# Mutating an antibody Fv against a stress-response A/B barrel protein

The target is the stress-response A/B barrel domain-containing protein from Dissophora globulifera.

Target sequence: MTIAHVVLLKVKPSVSEEKAQEILKALADLREKLPKGVMQSVHLGTNFADHNQGFTHSFTMTFKTKEDLEFYNVSEVHQDVAKNLVFPNIDDVLAVDYNVVDYSYPLI

Starting Fv, numbered sequentially along each chain: VH: EVQLQQSGAELVKAGASVKLSCPASGLSLRYGELHWVKQRPEQGLEWIGRILPREGKIKFDPKFQGKATITADTSSNTAYLQLSSLTSEDTAVYYCARLAFFQRHYWGQGTTLTVSS VL: DIQMTQSSSSFSVSLGDRVTITCKATEDVGYFFAWYQQKPGSAPRLLISGGKRLQTGVPSRFSGSGSGKDYTLSITSLQTEDVATYYCQQLILSSVTFGGGTKLEIK

A model of the two together, with the target as the first chain:
């Protein structure tokens, strides 16, 4: 059962967009640094929504299982990025984890 | 439901060794950190160490190096704490815990170890 | 090594009091900071994680504040069930340190 891990970042106003993109790149690179098959996909970018509550950037990762998500979370490569790049440069973070449900309807 | 159901109380003679167990249900120990915490009677919480079973990595607080051994058997989904050369200072409650930074925390009920002379 | 210091080992309190418990870290612990409650004979219970995030099922009279090296747990209108020992904790890179604890006692 596919797991979606959605994270919103409130990057500090003092942090440049170039630095923010460096942080997002480091998060994306985790897919290749983890054992094969742990992280299925990663998507990320700058938030351009008007009603954003101050959240500036986001990423979405998918995993096959809750266990793969747990492994990702405690892995040293992830904890290093979180400690050294993410948390020093943000004012807040919000995470959403859910089991993906597909409600596709056929065209008639 | 997630449970860390620790083994029952132990009464062990000074100088002996003991192996405490932490069977898990509702989660797989392979995919997360498992920590051990000591609490002497009417004292604070002392971190002993943790294991990352999938990566095979173990870290200890320096004061427990040589005293404690931490292992996990992923096939039985059970973590273990072994304590050697027991003294009265080892008399305590020992907790196993899932202390994953980005996920929910779980604590075992604790195992009371009493070391007799 | 990160040390966590709770300046008071105990407080004498009355029901309905506002209680403030402090914790100082030797380094910036940021979002890797937590507060626990422990009652006699029970395992610790997580109250606040991620610096300020109140855990599910924890009464709203509990709140966390602070940043960097200095953190505060506040209890408004103390209830009987809040009489316990409170610990701060850091968890950076899978290394854990607890504060010495602050015990609340009824006057």
């Amino acid at each position: 059962m596919t797991i979606a891990h959605v994270v919103l970042l409130k990057v500090k106003p003092s942090v440049s967009e170039e630095k923010a993109q460096e942080i997002l790149k480091a998060l994306a690179d985790l897919r290749e640094k983890l054992p094969k098959g742990v992280m299925q996909s990663v998507h990320l970018g700058t938030n351009f929504a008007d009603h954003n509550q101050g959240f500036t950037h986001s990423f979405t990762m998918t995993f096959k299982t809750k266990e793969d998500l747990e492994f990702y979370n405690v892995s040293e490569v992830h904890q290093d990025v979180a400690k050294n790049l993410v948390f020093p440069n943000i004012d807040d973070v919000l995470a959403v984890d859910y089991n993906v449900v597909d409600y596709s309807y056929p065209l008639i | 439901e997630v449970q860390l159901q620790q083994s029952g109380a132990e009464l062990v003679k000074a100088g002996a060794s003991v192996k405490l167990s932490c069977p898990a249900s509702g989660l797989s120990l392979r995919y997360g950190e498992l920590h051990w915490v000591k609490q002497r009677p009417e004292q604070g919480l002392e971190w002993i160490g943790r294991i990352l079973p999938r990566e095979g990595k173990i870290k200890f607080d320096p004061k427990f190096q040589g005293k404690a051994t931490i292992t996990a058997d992923t096939s039985s989904n059970t973590a273990y704490l072994q304590l050697s050369s027991l003294t009265s200072e080892d008399t305590a409650v020992y907790y196993c815990a899932r202390l994953a930074f980005f996920q929910r925390h779980y604590w075992g009920q604790g195992t009371t170890l009493t070391v007799s002379s | 090594d990160i040390q966590m210091t709770q300046s008071s080992s105990s407080f004498s309190v009355s029901l309905g009091d506002r209680v403030t418990i402090t914790c100082k870290a030797t380094e910036d612990v940021g979002y890797f900071f937590a507060w626990y409650q422990q009652k006699p004979g029970s395992a610790p219970r997580l109250l606040i994680s991620g610096g300020k995030r109140l855990q599910t099922g924890v009464p709203s009279r509990f709140s966390g504040s602070g940043s960097g090296k200095d953190y505060t747990l506040s209890i408004t209108s103390l209830q009987t069930e809040d009489v316990a020992t409170y610990y701060c904790q850091q968890l950076i890179l899978s290394s854990v340190t607890f504060g010495g604890g602050t015990k609340l006692e009824i006057k």

Every structure and binding effect described here is predicted by computation, not measured.

## Heavy S28->N and light S95->T

This pair is expected to enhance affinity, and becomes the running best. Neither serine has a steady target contact. Heavy N28, in CDR-H1, just grazes target E67, while light T95, in CDR-L3, makes no lasting contact.

Elsewhere, heavy K59 gains a salt bridge to target E76, and heavy F101 meets target H78 and Q79 as heavy F102 leaves N73 and H78. Any benefit may be indirect.

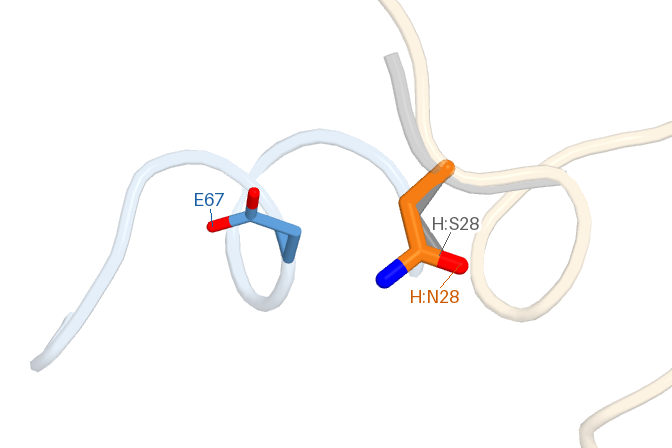
Heavy S28->N beside target E67, with the old side chain gray, the new one orange and target residues blue. Only one of the repeated predictions is pictured each time, with dashes for its possible hydrogen bonds; the discussion ignores those that don't recur across predictions.

## Heavy L52->W, E55->L and F101->M

Predicted affinity falls sharply. In the running best, heavy L52 and E55 of CDR-H2 rest against target F71, and heavy F101 of CDR-H3 covers target H78, Q79, A82 and F87. The mutant cannot be placed reliably on the target, so its contacts offer no explanation.

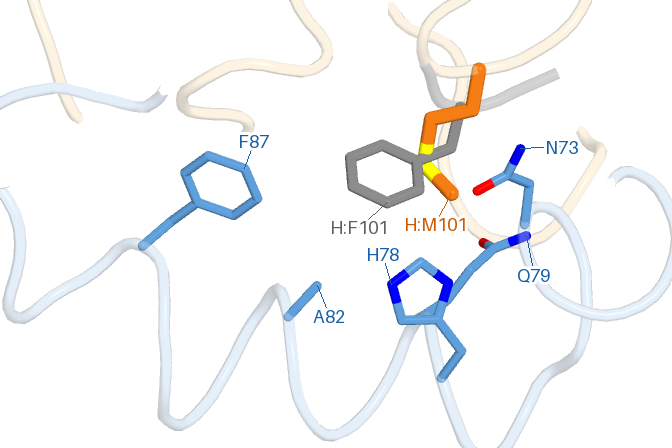
Heavy F101->M, shown with target N73, H78, Q79, A82 and F87.

## Heavy Y31->R and light Y31->W

Replacing both tyrosines is expected to reduce affinity. Heavy R31 keeps the contact with target E67 and the backbone hydrogen bond to F71, and adds a salt bridge to D68.

In CDR-L1, light W31 still touches target F87 but trades hydrophobic I90 and V93 for acidic D91 and D92. Heavy F101 also loses target H78, Q79 and A82. The lost packing may outweigh the new charge pair.

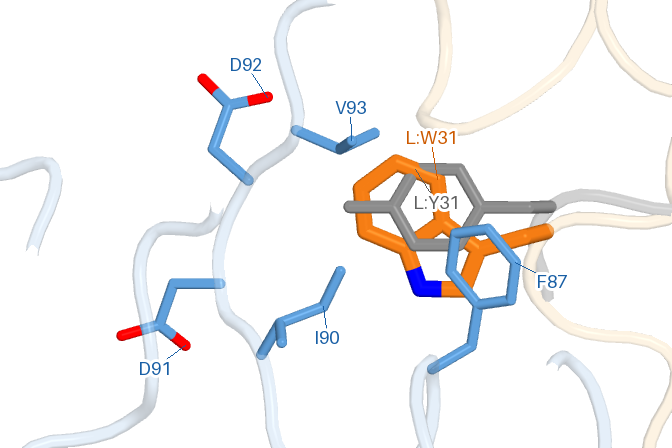
Light Y31->W among target F87, I90, D91, D92 and V93.

## Heavy F101->S and light Y31->M

Here affinity is expected to stay about the same, and the running best stands. Heavy S101 gives up all the phenylalanine's contacts, and light M31 keeps target F87 but loses I90 and V93. Light R53 drops its salt bridge to target D92, while heavy E33 gains a hydrogen bond to target Q79. The contacts do not explain why so much loss costs so little.

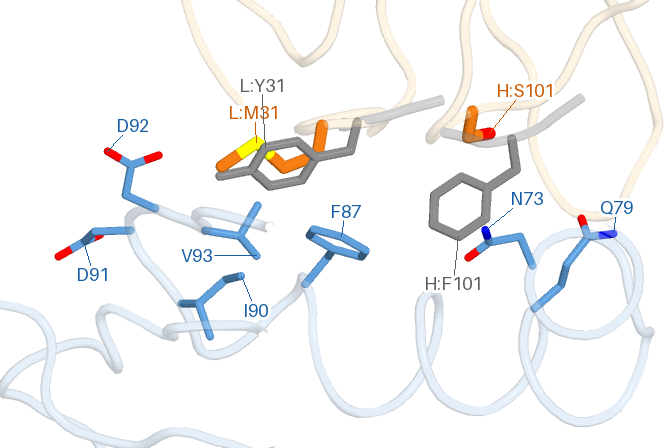
Light Y31->M and heavy F101->S, with target N73, Q79, F87 and I90 to V93.

## Heavy N28->Q, light F32->L and light L91->F

Together, these are expected to reduce affinity. Heavy Q28 loses the faint contact with target E67, and light F91 merely brushes target K83 where leucine brushed Q79. Light L32 keeps target F87 but loses K83, suggesting that a broad ring fits this site better. Salt bridges from heavy K59 to target E76 and heavy R98 to target E70 also disappear.

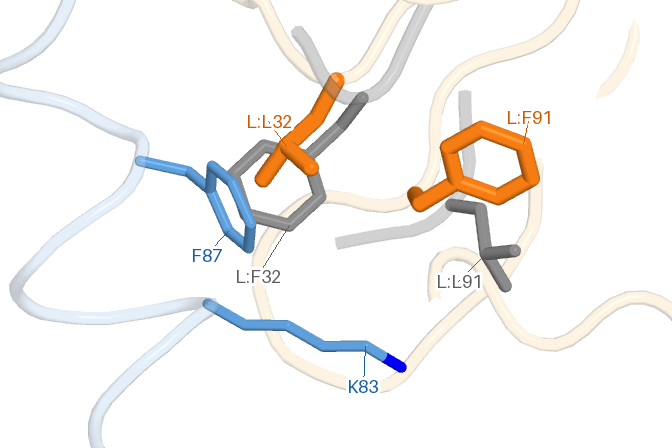
Light F32->L and L91->F near target K83 and F87, with the old binder laid onto the new pose.

## Light F32->Y and L93->Y

The two new tyrosines lower the expected affinity. Light Y32 keeps target F87 and swaps K83 for Q79. Light Y93 preserves the leucine's contacts with target Q79, D80 and K83, adding a hydrogen bond to D80.

The cost may lie across the interface: heavy R50 and K57 lose their salt bridges to target E76, and heavy Y31 loses its backbone bond to target F71.

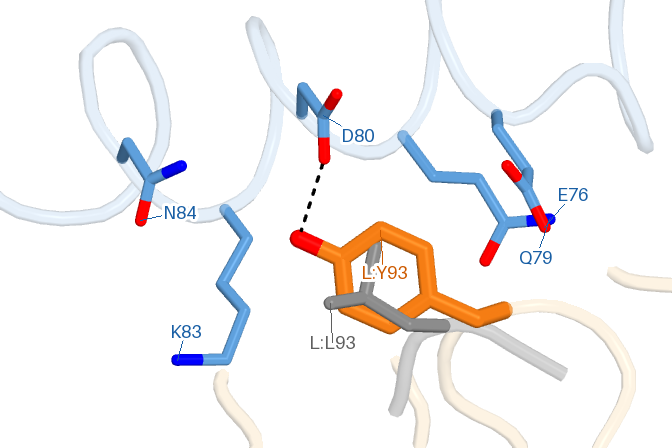
Light L93->Y alongside target E76, Q79, D80, K83 and N84.

## Light F32->W and S94->N

This mutant is expected to enhance affinity and takes over as the running best. Light W32 retains target K83 and F87, reaches A82 and hydrogen-bonds to Q79. Tryptophan offers both a wider ring and an NH donor, a plausible match for this partly polar helix face.

Light N94 exchanges the serine's hydrogen bonds to target Q79 for one to the V74 backbone. Heavy F101 gains a backbone bond to target N73 while leaving H78 and A82. The two mutations' shares cannot be separated.

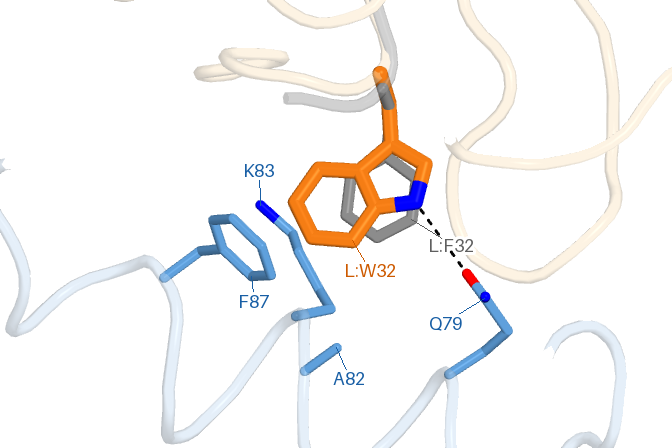
Light F32->W with target Q79, A82, K83 and F87.

## Heavy F102->L and light W32->L

A large drop in affinity is predicted for these two leucines. Heavy F102 lies against target F87 and V93, whereas leucine only skims F87. Light L32 keeps F87 but loses Q79, A82 and K83, and heavy F101 no longer bonds to target N73. Shrinking two rings around the same target phenylalanine probably leaves it poorly covered.

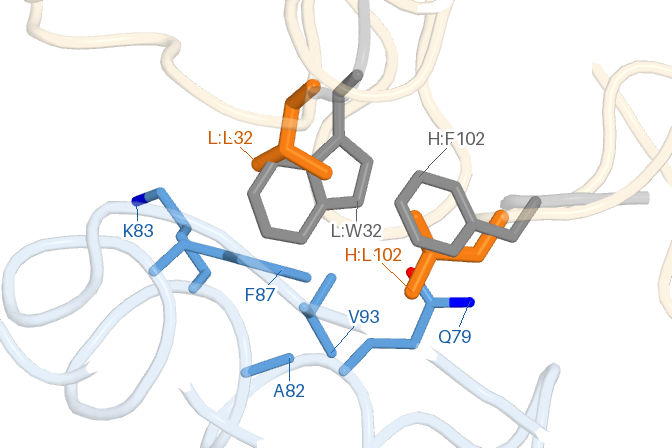
Light W32->L and heavy F102->L, with target Q79, A82, K83, F87 and V93.

## Heavy R54->L and light W32->F

This combination is expected to reduce affinity greatly. Heavy L54 still meets target F71 but cannot form the arginine's salt bridge to D68. Light F32 keeps target A82, K83 and F87, but has no donor for Q79. The bond from heavy F101 to target N73 goes too. These polar losses may add up, though none is tested alone.

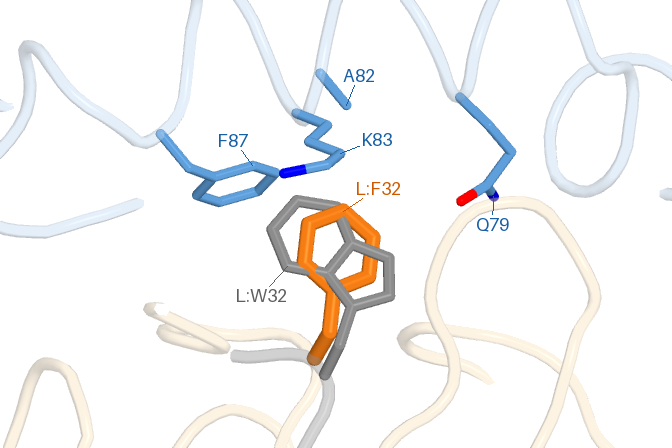
Light W32->F next to target Q79, A82, K83 and F87.

## Heavy F101->R and light Y31->F

Modelled affinity declines with this pair. Heavy R101 hydrogen-bonds to target Q79 but loses F87 and the backbone bond to N73. Light F31 touches target F87 just as tyrosine does. Meanwhile, light W32 loses its own bond to target Q79, so the arginine may simply displace an existing partner.

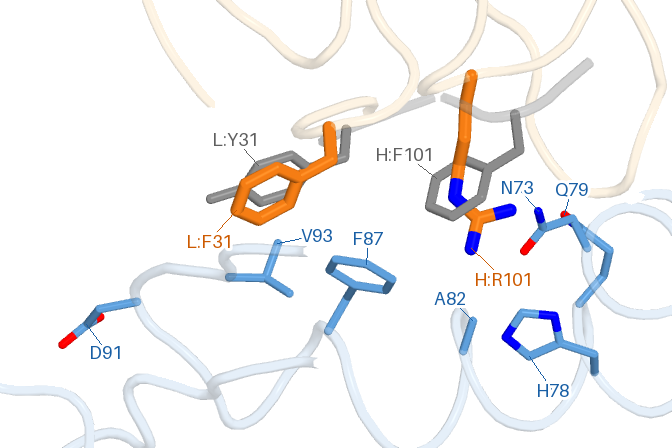
Light Y31->F and heavy F101->R amid target N73, H78, Q79, A82, F87, D91 and V93.

## Heavy E55->M, heavy F102->I and light L93->R

The triple mutant is expected to reduce affinity severely. It alters heavy E55 at target F71, heavy F102 at target F87 and V93, and light L93 at target Q79, D80 and K83. No trustworthy bound arrangement emerges, leaving the cause unresolved.

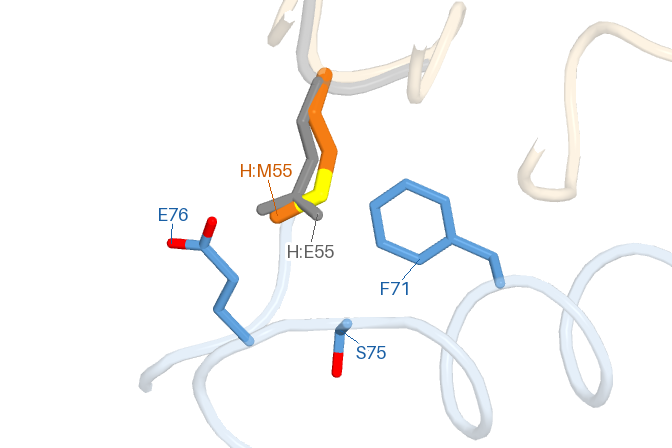
Heavy E55->M near target F71, S75 and E76.

## Heavy A100->V and F101->S

These CDR-H3 neighbours are expected to reduce affinity. Heavy V100 sits more firmly against target V74 than alanine does, but heavy S101 loses target N73 and F87 and hardly reaches Q79. Heavy F102 also leaves target V93, and light W32 loses its bond to Q79. Serine was tolerated in an earlier mutant, so its effect may depend on its surroundings.

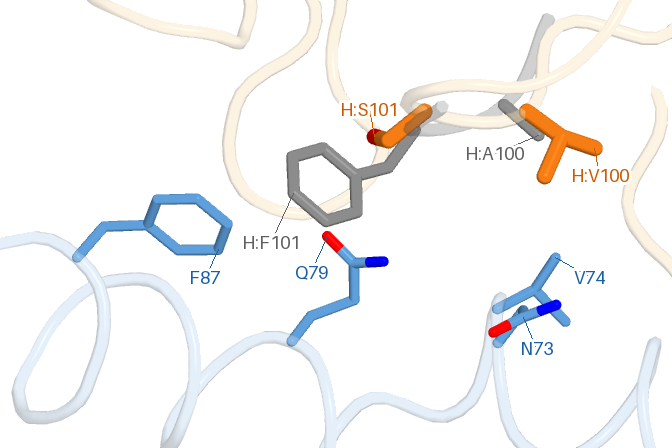
Heavy F101->S and A100->V, with target N73, V74, Q79 and F87.

## Heavy Q103->A and light L93->N

Expected affinity goes down. Heavy A103 loses the glutamine's faint contacts with target E70 and N73. Light N93 only grazes target Q79, D80 and K83, where leucine sits snugly. Those polar side chains have nonpolar stems, which leucine probably covers better.

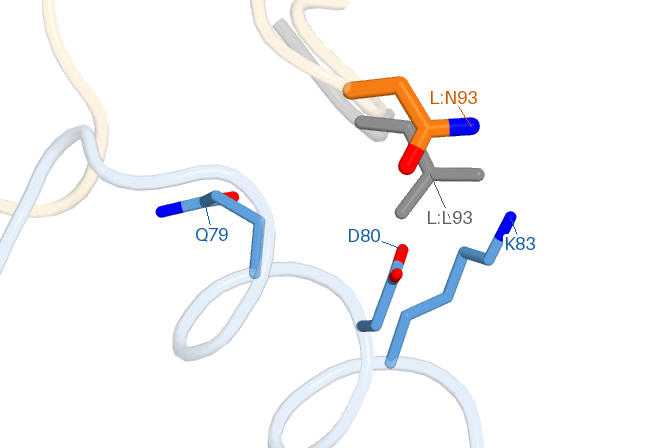
Light L93->N beside target Q79, D80 and K83.

## Heavy L52->H and light D28->N

This mutant is expected to reduce affinity substantially. Heavy position 52 shifts from target E76 to F71, and neutral light N28 loses the aspartate's slight contact with target K83. Heavy K57 stops lying against target E76, and heavy F101 leaves Q79, although the light chain gains hydrogen bonds to Q79 and V93. The contacts do not readily explain a drop this large.

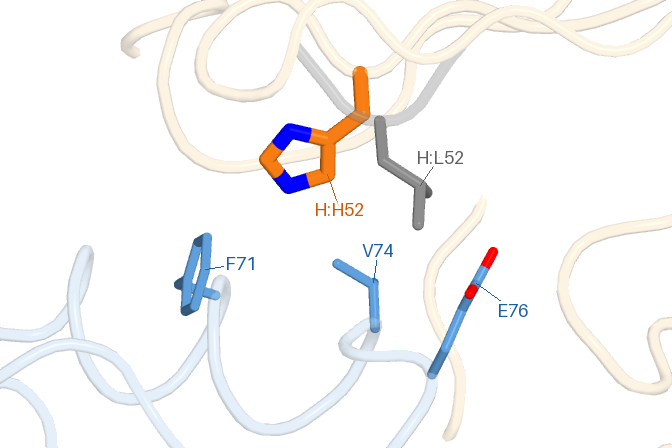
Heavy L52->H with target F71, V74 and E76.

## Heavy Y31->F and light Y31->L

The prediction is a steep loss of affinity. Heavy F31 preserves the tyrosine's contacts with target E67 and F71, and light L31 adds target D92 and V93 to F87. The visible loss is at heavy F101, which parts from target N73 and Q79. The mutated residues' own contacts leave the result unexplained.

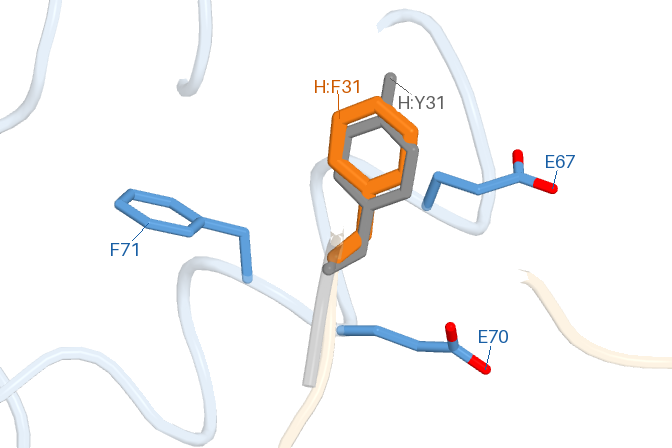
Heavy Y31->F near target E67, E70 and F71.

## Heavy Y31->K, G32->S and E33->L

Rewriting this stretch of CDR-H1 is expected to enhance affinity, giving a new running best. Heavy K31 gives up ring packing against target F71 but keeps the backbone bond and the E67 contact. It also forms a salt bridge to target D68, which heavy R54 relinquishes while gaining target P35.

Heavy S32 hydrogen-bonds to target E70, where glycine only grazed V74. Heavy L33 replaces glutamate against target V74. Adding a positive charge and removing a negative one plausibly suits this acidic helix, though no mutation earns the credit alone.

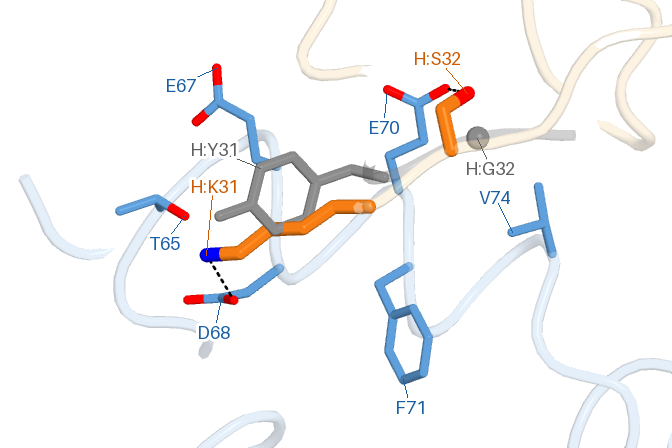
Heavy Y31->K and G32->S among target T65, E67, D68, E70, F71 and V74.

## The best design

The overall best carries heavy S28->N, Y31->K, G32->S and E33->L, plus light F32->W, S94->N and S95->T. Its modelled interface is confident, and its predicted affinity is far above the starting design's.

Final Fv: VH: EVQLQQSGAELVKAGASVKLSCPASGLNLRKSLLHWVKQRPEQGLEWIGRILPREGKIKFDPKFQGKATITADTSSNTAYLQLSSLTSEDTAVYYCARLAFFQRHYWGQGTTLTVSS VL: DIQMTQSSSSFSVSLGDRVTITCKATEDVGYWFAWYQQKPGSAPRLLISGGKRLQTGVPSRFSGSGSGKDYTLSITSLQTEDVATYYCQQLILNTVTFGGGTKLEIK

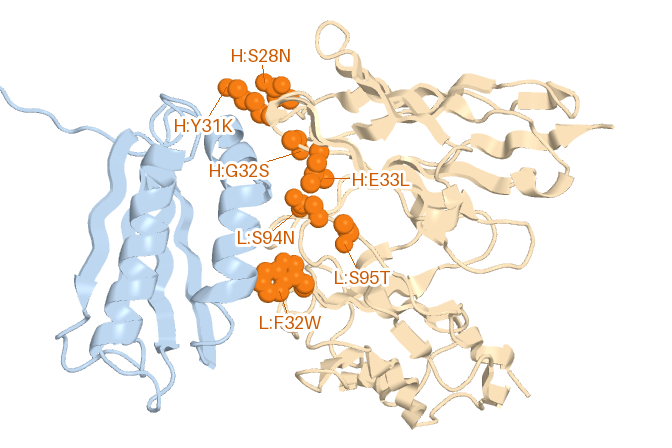
The final complex, with the target pale blue, the binder pale orange and side chains that differ from the start as orange spheres.

## What this target wants

On the target's acidic side, the predictions favor positive charges and hydrogen-bond donors: heavy K31 for target D68, heavy S32 and R98 for E70, and heavy R50 and K57 for E76. Between them, heavy L33 gives target V74 a nonpolar partner, and heavy R54 and E55 lie against target F71.

Around target F87 and V93, they favor aromatic rings at heavy 101 and 102 and light 31 and 32, although one mutant replaces two of these without a predicted penalty. Light W32 combines packing with a hydrogen bond to target Q79, and light L93 covers target Q79, D80 and K83.

The predictions argue against shrinking light 32 or heavy 102, replacing light L93 with a polar residue, or disturbing heavy L52, R54 and E55, though each was tried only alongside other mutations. They also caution against chasing a single new bond at the expense of contacts elsewhere.